Side-chain substitutions in a minibinder against an archaeal PsbP-domain protein

The target is a PsbP C-terminal domain-containing protein from Candidatus Marsarchaeota group 1, and the sequence used may represent only one domain of it.

Target sequence: MSFYPYAAYNISTVYPSDWRVELNPKSDKFEGDVVFHSPKGDKIYISWGKLEKAKERFEDLEEHTKVSIERLRKTRDVVNMNVLDKRDGSIYGHRAILSQIEISTAIPTFSLFGSKRTDKRLVLSAHFYCEQSERYVVLYSLSRESEENIEPLFREVAQNLKCH

Starting binder, 63 residues: MTNAEKVARLSPESRRIYYELRRLKTVEEIFELAEKHDLPSFIDPKGRIMVYFEGKWVVIRKL

Backbone model:
Amino acid sequence: MSFYPYAAYNISTVYPSDWRVELNPKSDKFEGDVVFHSPKGDKIYISWGKLEKAKERFEDLEEHTKVSIERLRKTRDVVNMNVLDKRDGSIYGHRAILSQIEISTAIPTFSLFGSKRTDKRLVLSAHFYCEQSERYVVLYSLSRESEENIEPLFREVAQNLKCH
Amino acid sequence: MTNAEKVARLSPESRRIYYELRRLKTVEEIFELAEKHDLPSFIDPKGRIMVYFEGKWVVIRKL
């Protein structure tokens, strides 16, 4: 698999060469995002915002991460959310909180037996603060659970992510 | 709008940077100079090196 470079506002990484890049034209140095789309519908997001705003709203990186994860539970049609793993790591030398989350959403079905169908998604995320650029950064992926190989791609993007 | 039309409509400063980018030999040099000027850049799936000038994605070169 080959990778292409991405760089904007001193945030850079790589993404798979057959993925589509969705740019946000309102992005700037202190606030923005980008989304990489696979042909199969999987996504990898990078978003950033002002560190001072994060520090005004959250006591620390742990609280920032917790609130971000809990917002997933409030997404429409979410039936269940399970945090499978949460641990410390590092992105470009910055302490990061790495999370693995399973989300189930209800699928509208008609069934005589009342059975319910759910669509299971896997979220991988990395939250970190960059003091040098005065920004917080969130890297996360969204994939269907049947696509077990998203983790190597997420890791490649994370390992190449530079924020200053 | 064609790439030539996009380039023609750039400010004099952006157009100077565009032509400087076109003279560079490697992807790495192009991205480094674009980043120095705070210009977003990426290579799209068709192998086009893209740099964002004044609200528009401009092709610098194709791989």

The site lies near the target's N-terminus. It comprises strand residues Y4, P5, Y6, A7, A8, Y15, V21 and L23, together with loop residues Y9, N10, S17, D18, W19 and P25. All structures and binding outcomes here are computed, and no measurement of affinity supports them.

In the starting model, the binder's first strand forms backbone hydrogen bonds with the target, from S41 to target A7 and from I43 to target P5 and Y15. Around these bonds, binder I43 packs against target Y4 and P5, and binder F42 against target Y6, V21 and L23. Binder F31 covers target P5 through A7, P40 meets target A8 and Y9, and W57 rests on target L23. Each mutant is made from the running best and compared with it, and all substitutions are in the binder.

1. S41->A + Y52->F is predicted to be beneficial. Position 41, in the first strand, keeps its backbone hydrogen bond with target A7, which needs no serine hydroxyl. Position 52, in the second strand, trades a marginal contact with target P25 for one with Y9, and the binder's terminal L63 now packs against target Y4. Removing two hydroxyls may suit a largely nonpolar surface, but neither substitution can be credited separately. Both are carried forward in the new running best.

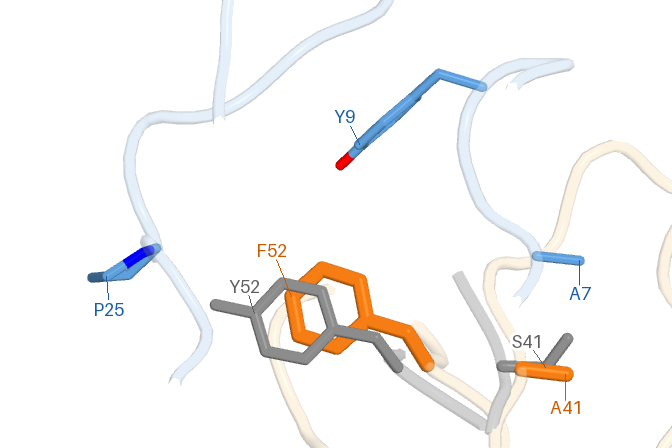
S41->A + Y52->F beside target A7, Y9 and P25, with old side chains in gray, new ones in orange and target residues in blue. The close-ups each come from a single predicted structure, whose polar contacts are dashed; a bond that most other predictions lack is treated as absent in the text.

2. With F31->Y + G47->A, predicted affinity falls sharply. In the running best, F31 of the third helix lies against target P5 and A7, while G47 of the second strand only grazes target Y4. The mutant has no reliably modelled binding mode. Both substitutions add bulk, a hydroxyl and a methyl respectively, and this pair alone cannot apportion the loss.

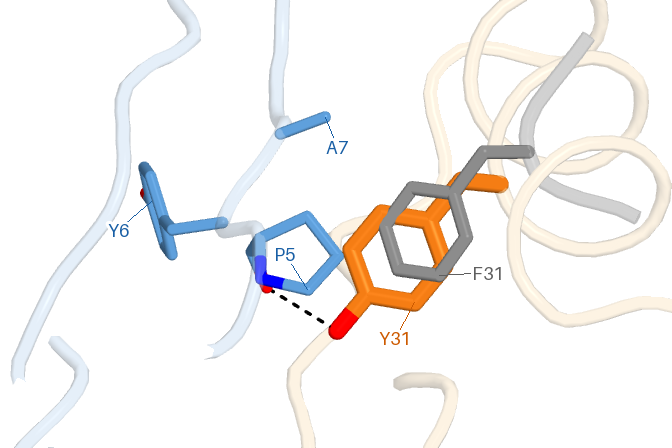
F31->Y with target P5, Y6 and A7.

3. I43->L + L63->V is expected to hurt substantially. Both original side chains pack against target Y4, and I43 also contacts P5 and carries backbone hydrogen bonds. No dependable complex is predicted after the change. Leucine moves the side-chain branch away from the backbone and valine shortens the terminal residue, so either could disturb the fit around Y4 while remaining hydrophobic.

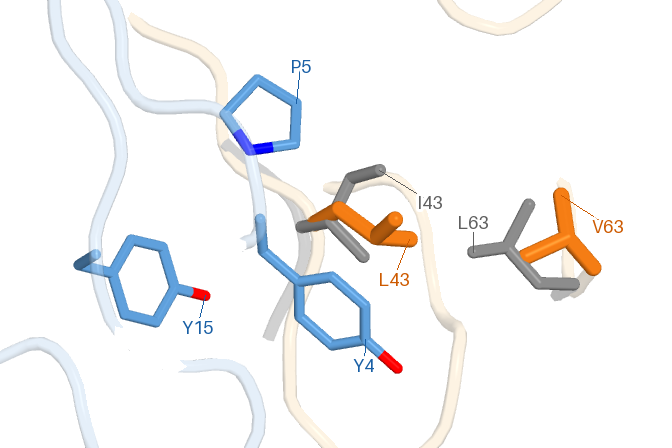
I43->L + L63->V near target Y4, P5 and Y15.

4. The predicted effect of E35->L + A41->G is strongly negative. E35, in the third helix, has only slight contact with target N10, whereas A41 pairs with target A7 through its backbone. The mutant cannot be placed on the target with confidence. Glycine can make the same hydrogen bond, but its flexibility may destabilize the strand. The loss of the glutamate's charge could also contribute.

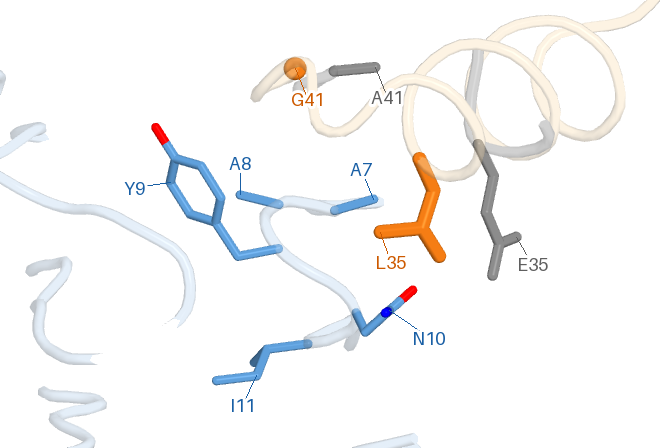
E35->L + A41->G alongside target A7, A8, Y9, N10 and I11.

5. D44->G + L63->I is expected to reduce affinity. Position 44, in the first strand, still brushes target Y4 and Y15, and isoleucine at 63 packs against Y4 as leucine did. These unchanged contacts do not explain the decline, although glycine may loosen the strand just beyond I43.

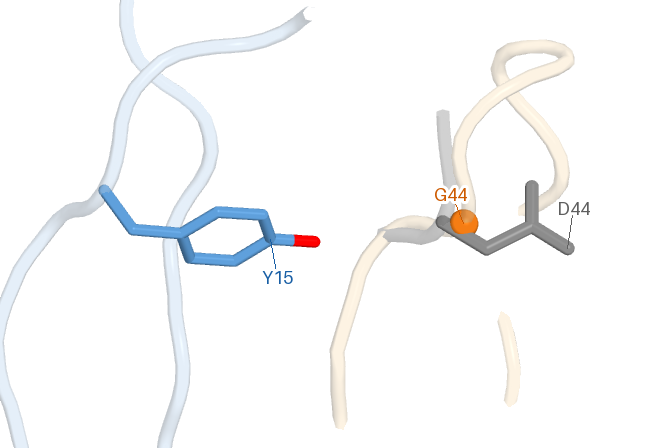
D44->G next to target Y15.

6. I43->F + F52->M is predicted to be highly deleterious. The packing of I43 against target Y4 and P5 and the light touch of F52 on target Y9 give way to an uncertain pose. An aromatic ring may fit poorly where isoleucine sits, though the flexible methionine in the second strand cannot be excluded as a cause.

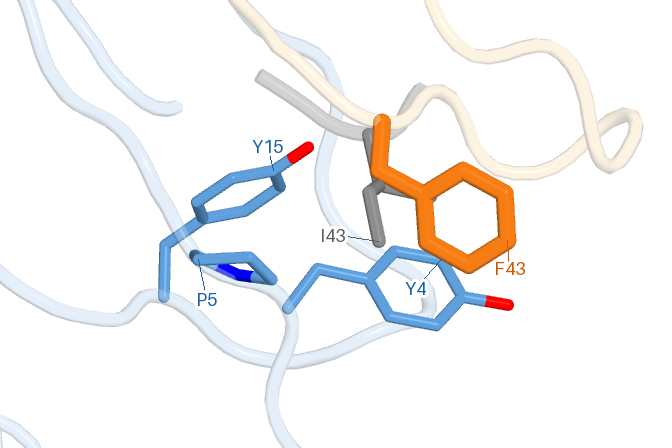
I43->F with target Y4, P5 and Y15.

7. E20->R + F42->Y leaves predicted affinity essentially unchanged. Position 20, in the second helix, makes no persistent target contact with either charge. Tyrosine at 42 packs against target Y6, V21 and L23 just as phenylalanine does, suggesting that the extra hydroxyl is accommodated without adding anything useful. Neither substitution is retained.

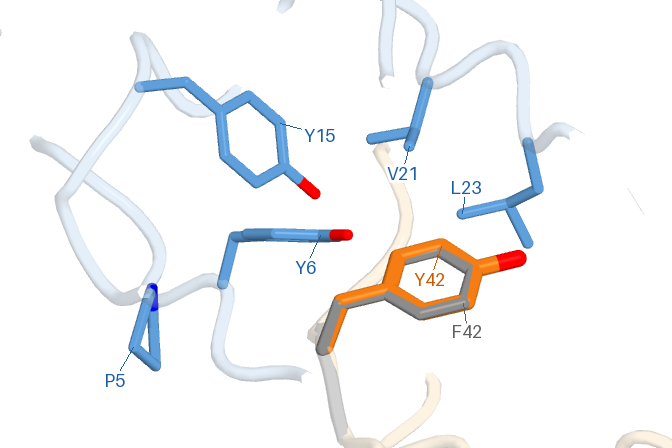
F42->Y among target P5, Y6, Y15, V21 and L23.

8. Predicted affinity drops steeply with D44->L. The aspartate lies at the fringe of target Y4 and Y15, yet leucine in its place leaves no credible modelled complex. So slight a contact hardly accounts for the loss. A small polar side chain may instead support the binder's local conformation, or suit a partly exposed position better than a hydrophobic one.

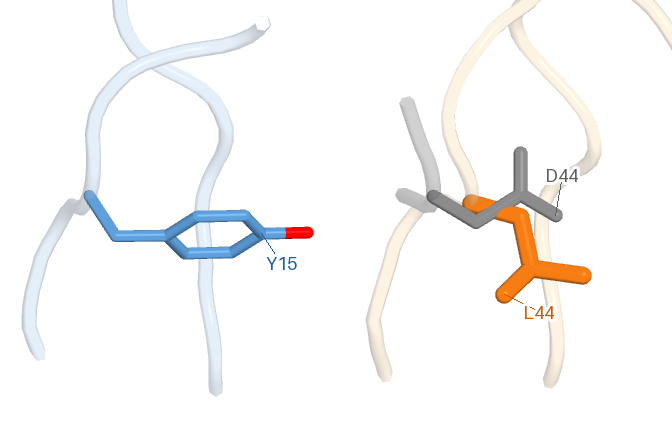
D44->L beside target Y15.

9. F42->Y + I43->T is expected to hurt considerably. These strand neighbours together cover target Y4, P5, Y6, V21 and L23, and the mutant's pose is unresolved. Since tyrosine at 42 is tolerated in mutant 7, threonine is the likelier cause. It retains isoleucine's branching near the backbone but offers a shorter, more polar surface to target Y4 and P5.

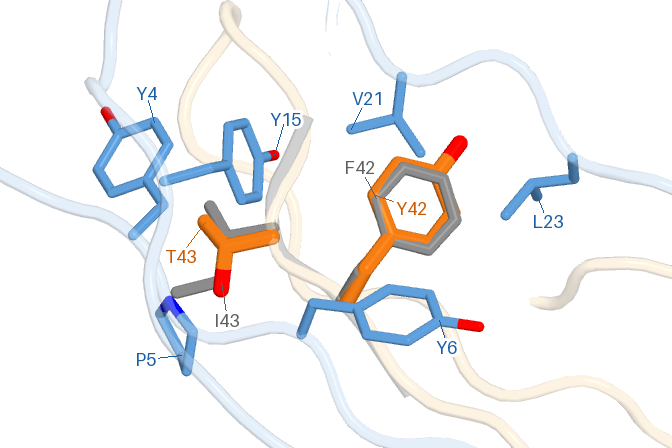
F42->Y + I43->T with target Y4, P5, Y6, Y15, V21 and L23.

10. F31->Y on its own is predicted to be deleterious. Phenylalanine packs against target P5 and A7, whereas the tyrosine variant has no well-defined placement. With the rest of the binder as it stands, the added hydroxyl may lack room or a reachable hydrogen-bond partner. The loss is smaller than in mutant 2, which also contains this substitution.

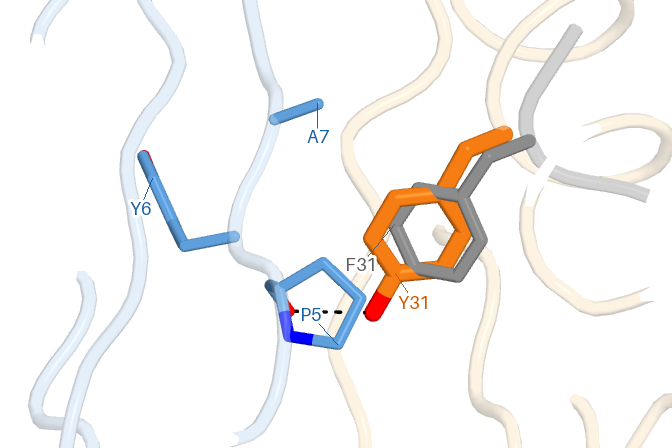
F31->Y facing target P5, Y6 and A7.

11. For E35->H + F42->L, the predicted effect is markedly negative. E35 is peripheral, just reaching target N10, while F42 spans target Y6, V21 and L23. No trustworthy pose emerges. Leucine is hydrophobic but may fit this surface less well than a flat ring, although the histidine leaves that attribution uncertain.

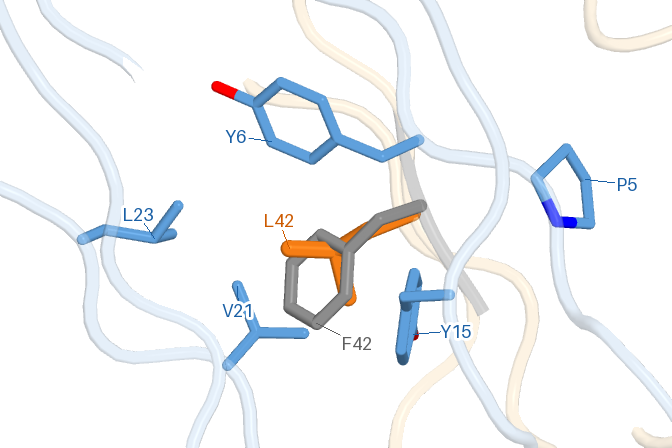
F42->L near target P5, Y6, Y15, V21 and L23.

12. F31->L + I43->L is expected to reduce affinity greatly. Both original residues contact target P5, with F31 extending to A7 and I43 to Y4, and the mutant's binding geometry cannot be established. Reshaping both side chains around the same proline plausibly spoils the packing, but their separate effects are unknown here. The running best is still mutant 1.

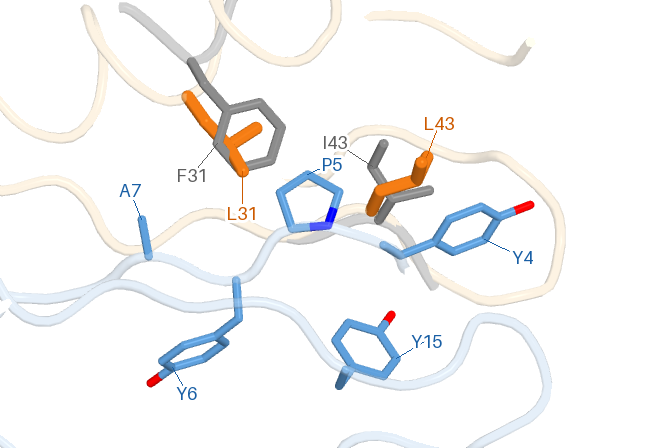
F31->L + I43->L around target Y4, P5, Y6, A7 and Y15.

13. With F31->Y + F42->S, predicted affinity rises sharply. Y31 forms a hydrogen bond to the backbone of target P5 and packs against P5, Y6 and A7. S42 keeps only the contact with target V21. Elsewhere, binder P40 and F52 gain contacts with target L23, and binder P45 with target D18, while I43 loses its backbone hydrogen bond with P5. Because F31->Y alone is unfavorable, the serine appears to change what position 31 can accept. Removing the ring at 42 may let the interface resettle so that the tyrosine reaches the P5 backbone in place of I43. F42->S is not examined alone, so the gain belongs to the pair, which enters the running best.

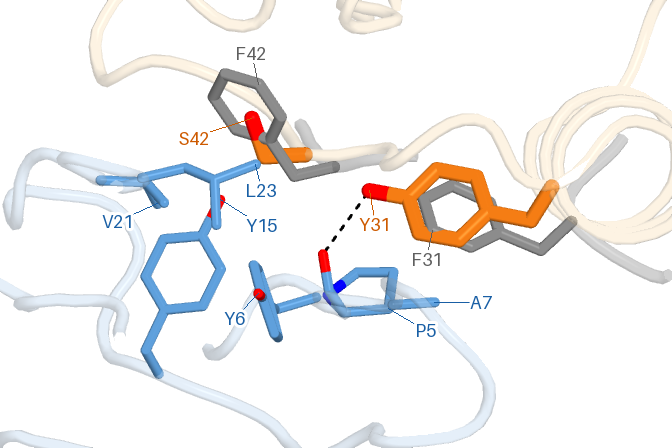
F31->Y + F42->S with target P5, Y6, A7, Y15, V21 and L23.

14. I43->L is predicted to be strongly deleterious. In the rearranged interface, I43 still packs against target Y4 and P5 and makes a backbone hydrogen bond to Y15. With leucine, the complex is no longer modelled convincingly. As the two residues are isomers, this isolated substitution points to shape, and perhaps isoleucine's greater preference for strands. It may also explain much of the loss in mutants 3 and 12.

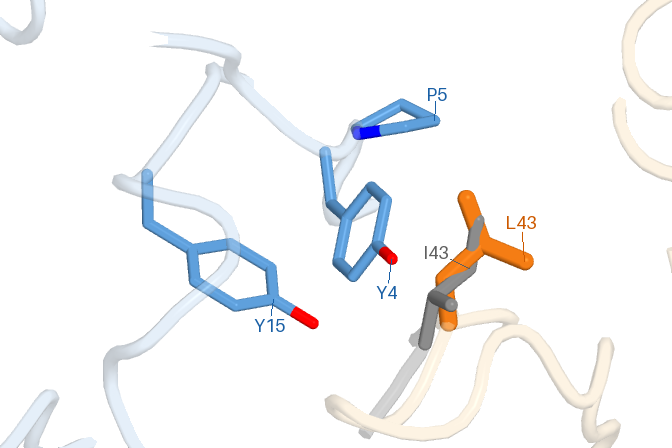
I43->L against target Y4, P5 and Y15.

15. S42->L is expected to hurt severely. Leucine touches target V21 as serine does, but binder F52 loses its packing against target L23. The larger side chain thus gains no new partner and may obstruct the closer fit that serine allows. This supports the inference that a small residue at 42 matters when position 31 is tyrosine.

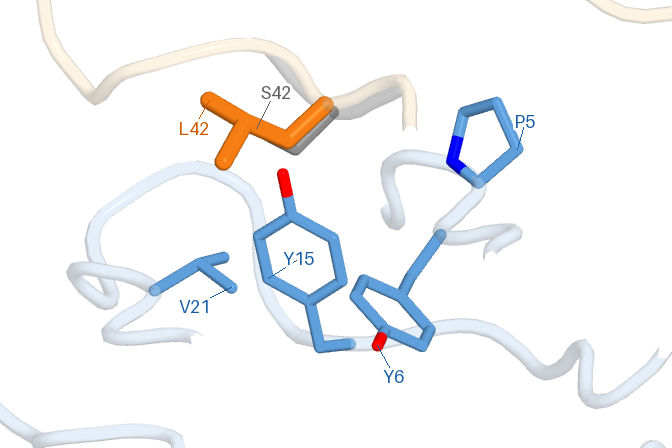
S42->L near target P5, Y6, Y15 and V21.

16. G47->A is expected to enhance affinity. Alanine, like glycine, only skims target Y4, so the contacts offer no clear explanation. The methyl group may restrict the backbone of the second strand in a useful way. Its presence in mutant 2, alongside Y31 and F42, evidently does not make it harmful in every setting. A47 joins the running best.

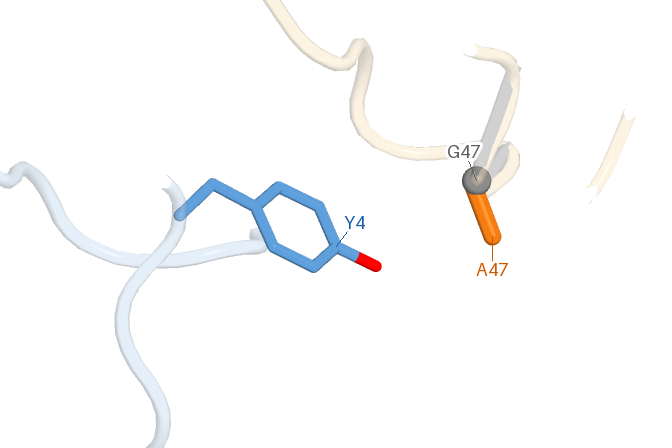
G47->A beside target Y4.

17. The predicted effect of V59->A is positive. Neither residue at this third-strand position contacts the target consistently, so any benefit is presumably indirect. A smaller side chain might ease packing within the binder and adjust the sheet that presents W57, but the contacts do not establish this. A59 is carried forward.

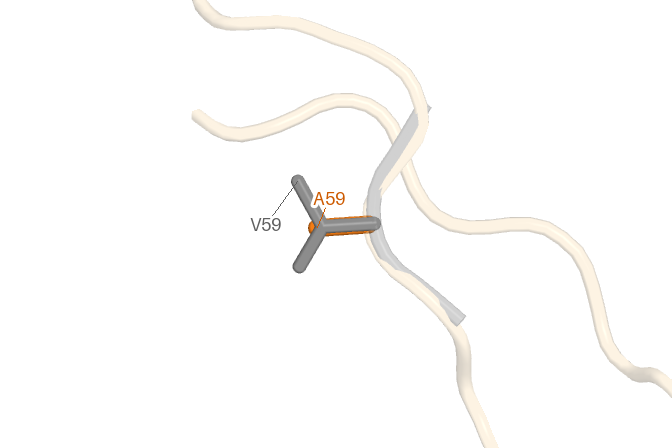
V59->A, with no target residue close enough to be drawn.

18. D44->N is predicted to be neutral. Both side chains make only glancing contact with target Y4 and S17. Asparagine preserves the size and polarity of aspartate without its charge, suggesting that those properties matter more here than the charge does. The running best keeps D44.

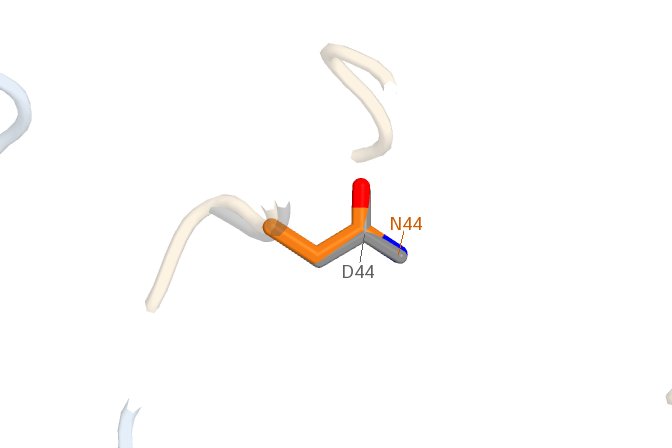
D44->N, shown without target residues because none lies near enough.

The best design overall is mutant 17, which differs from the start by F31->Y + S41->A + F42->S + G47->A + Y52->F + V59->A. It is predicted to bind far better than the starting design, and its interface is modelled with confidence.

Final sequence: MTNAEKVARLSPESRRIYYELRRLKTVEEIYELAEKHDLPASIDPKARIMVFFEGKWVAIRKL

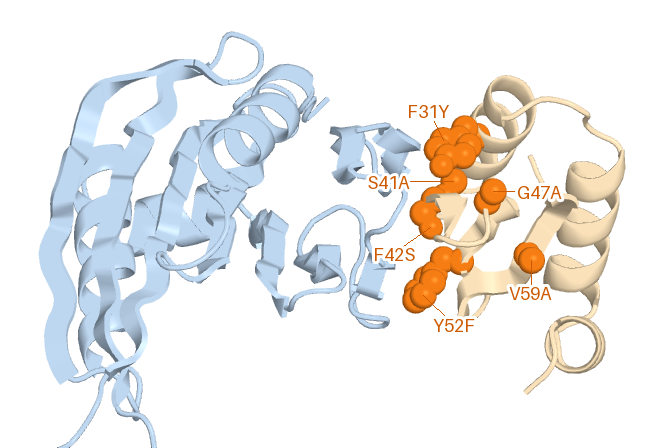
The final complex, with the target in pale blue, the binder in pale orange and side chains that differ from the start as orange spheres.

The predictions favor a binder that lays a strand along the target's N-terminal segment and surrounds it with well-fitted, mostly nonpolar side chains. Binder position 41 pairs with the backbone of target A7, and alanine serves well there. Position 43 calls for isoleucine, which packs against target Y4 and P5 while its backbone bonds to Y15. Positions 31 and 42 are best chosen together. Tyrosine at 31 covers target P5 through A7 and bonds to the P5 backbone when accompanied by a small serine at 42, facing target V21.

Target L23 is covered by binder P40, F52 and W57. P40 also reaches target A8 and Y9, F52 reaches P25, and W57 both packs against V21 and hydrogen-bonds to its backbone. Binder P45 against target D18 and L63 against target Y4 complete the interface, although P40, P45 and W57 are never varied. At the margins, the predictions favor a small polar residue at 44 and alanine at 47 and 59.

The models argue against leucine at 42, 43 or 44, and against tyrosine at 31 while phenylalanine occupies 42. Glycine at 41 or 44 and phenylalanine or threonine at 43 are also suspect, though seen only in paired substitutions. On this surface, predicted affinity appears to depend more on how neighbouring side chains fit together than on added hydrophobic bulk.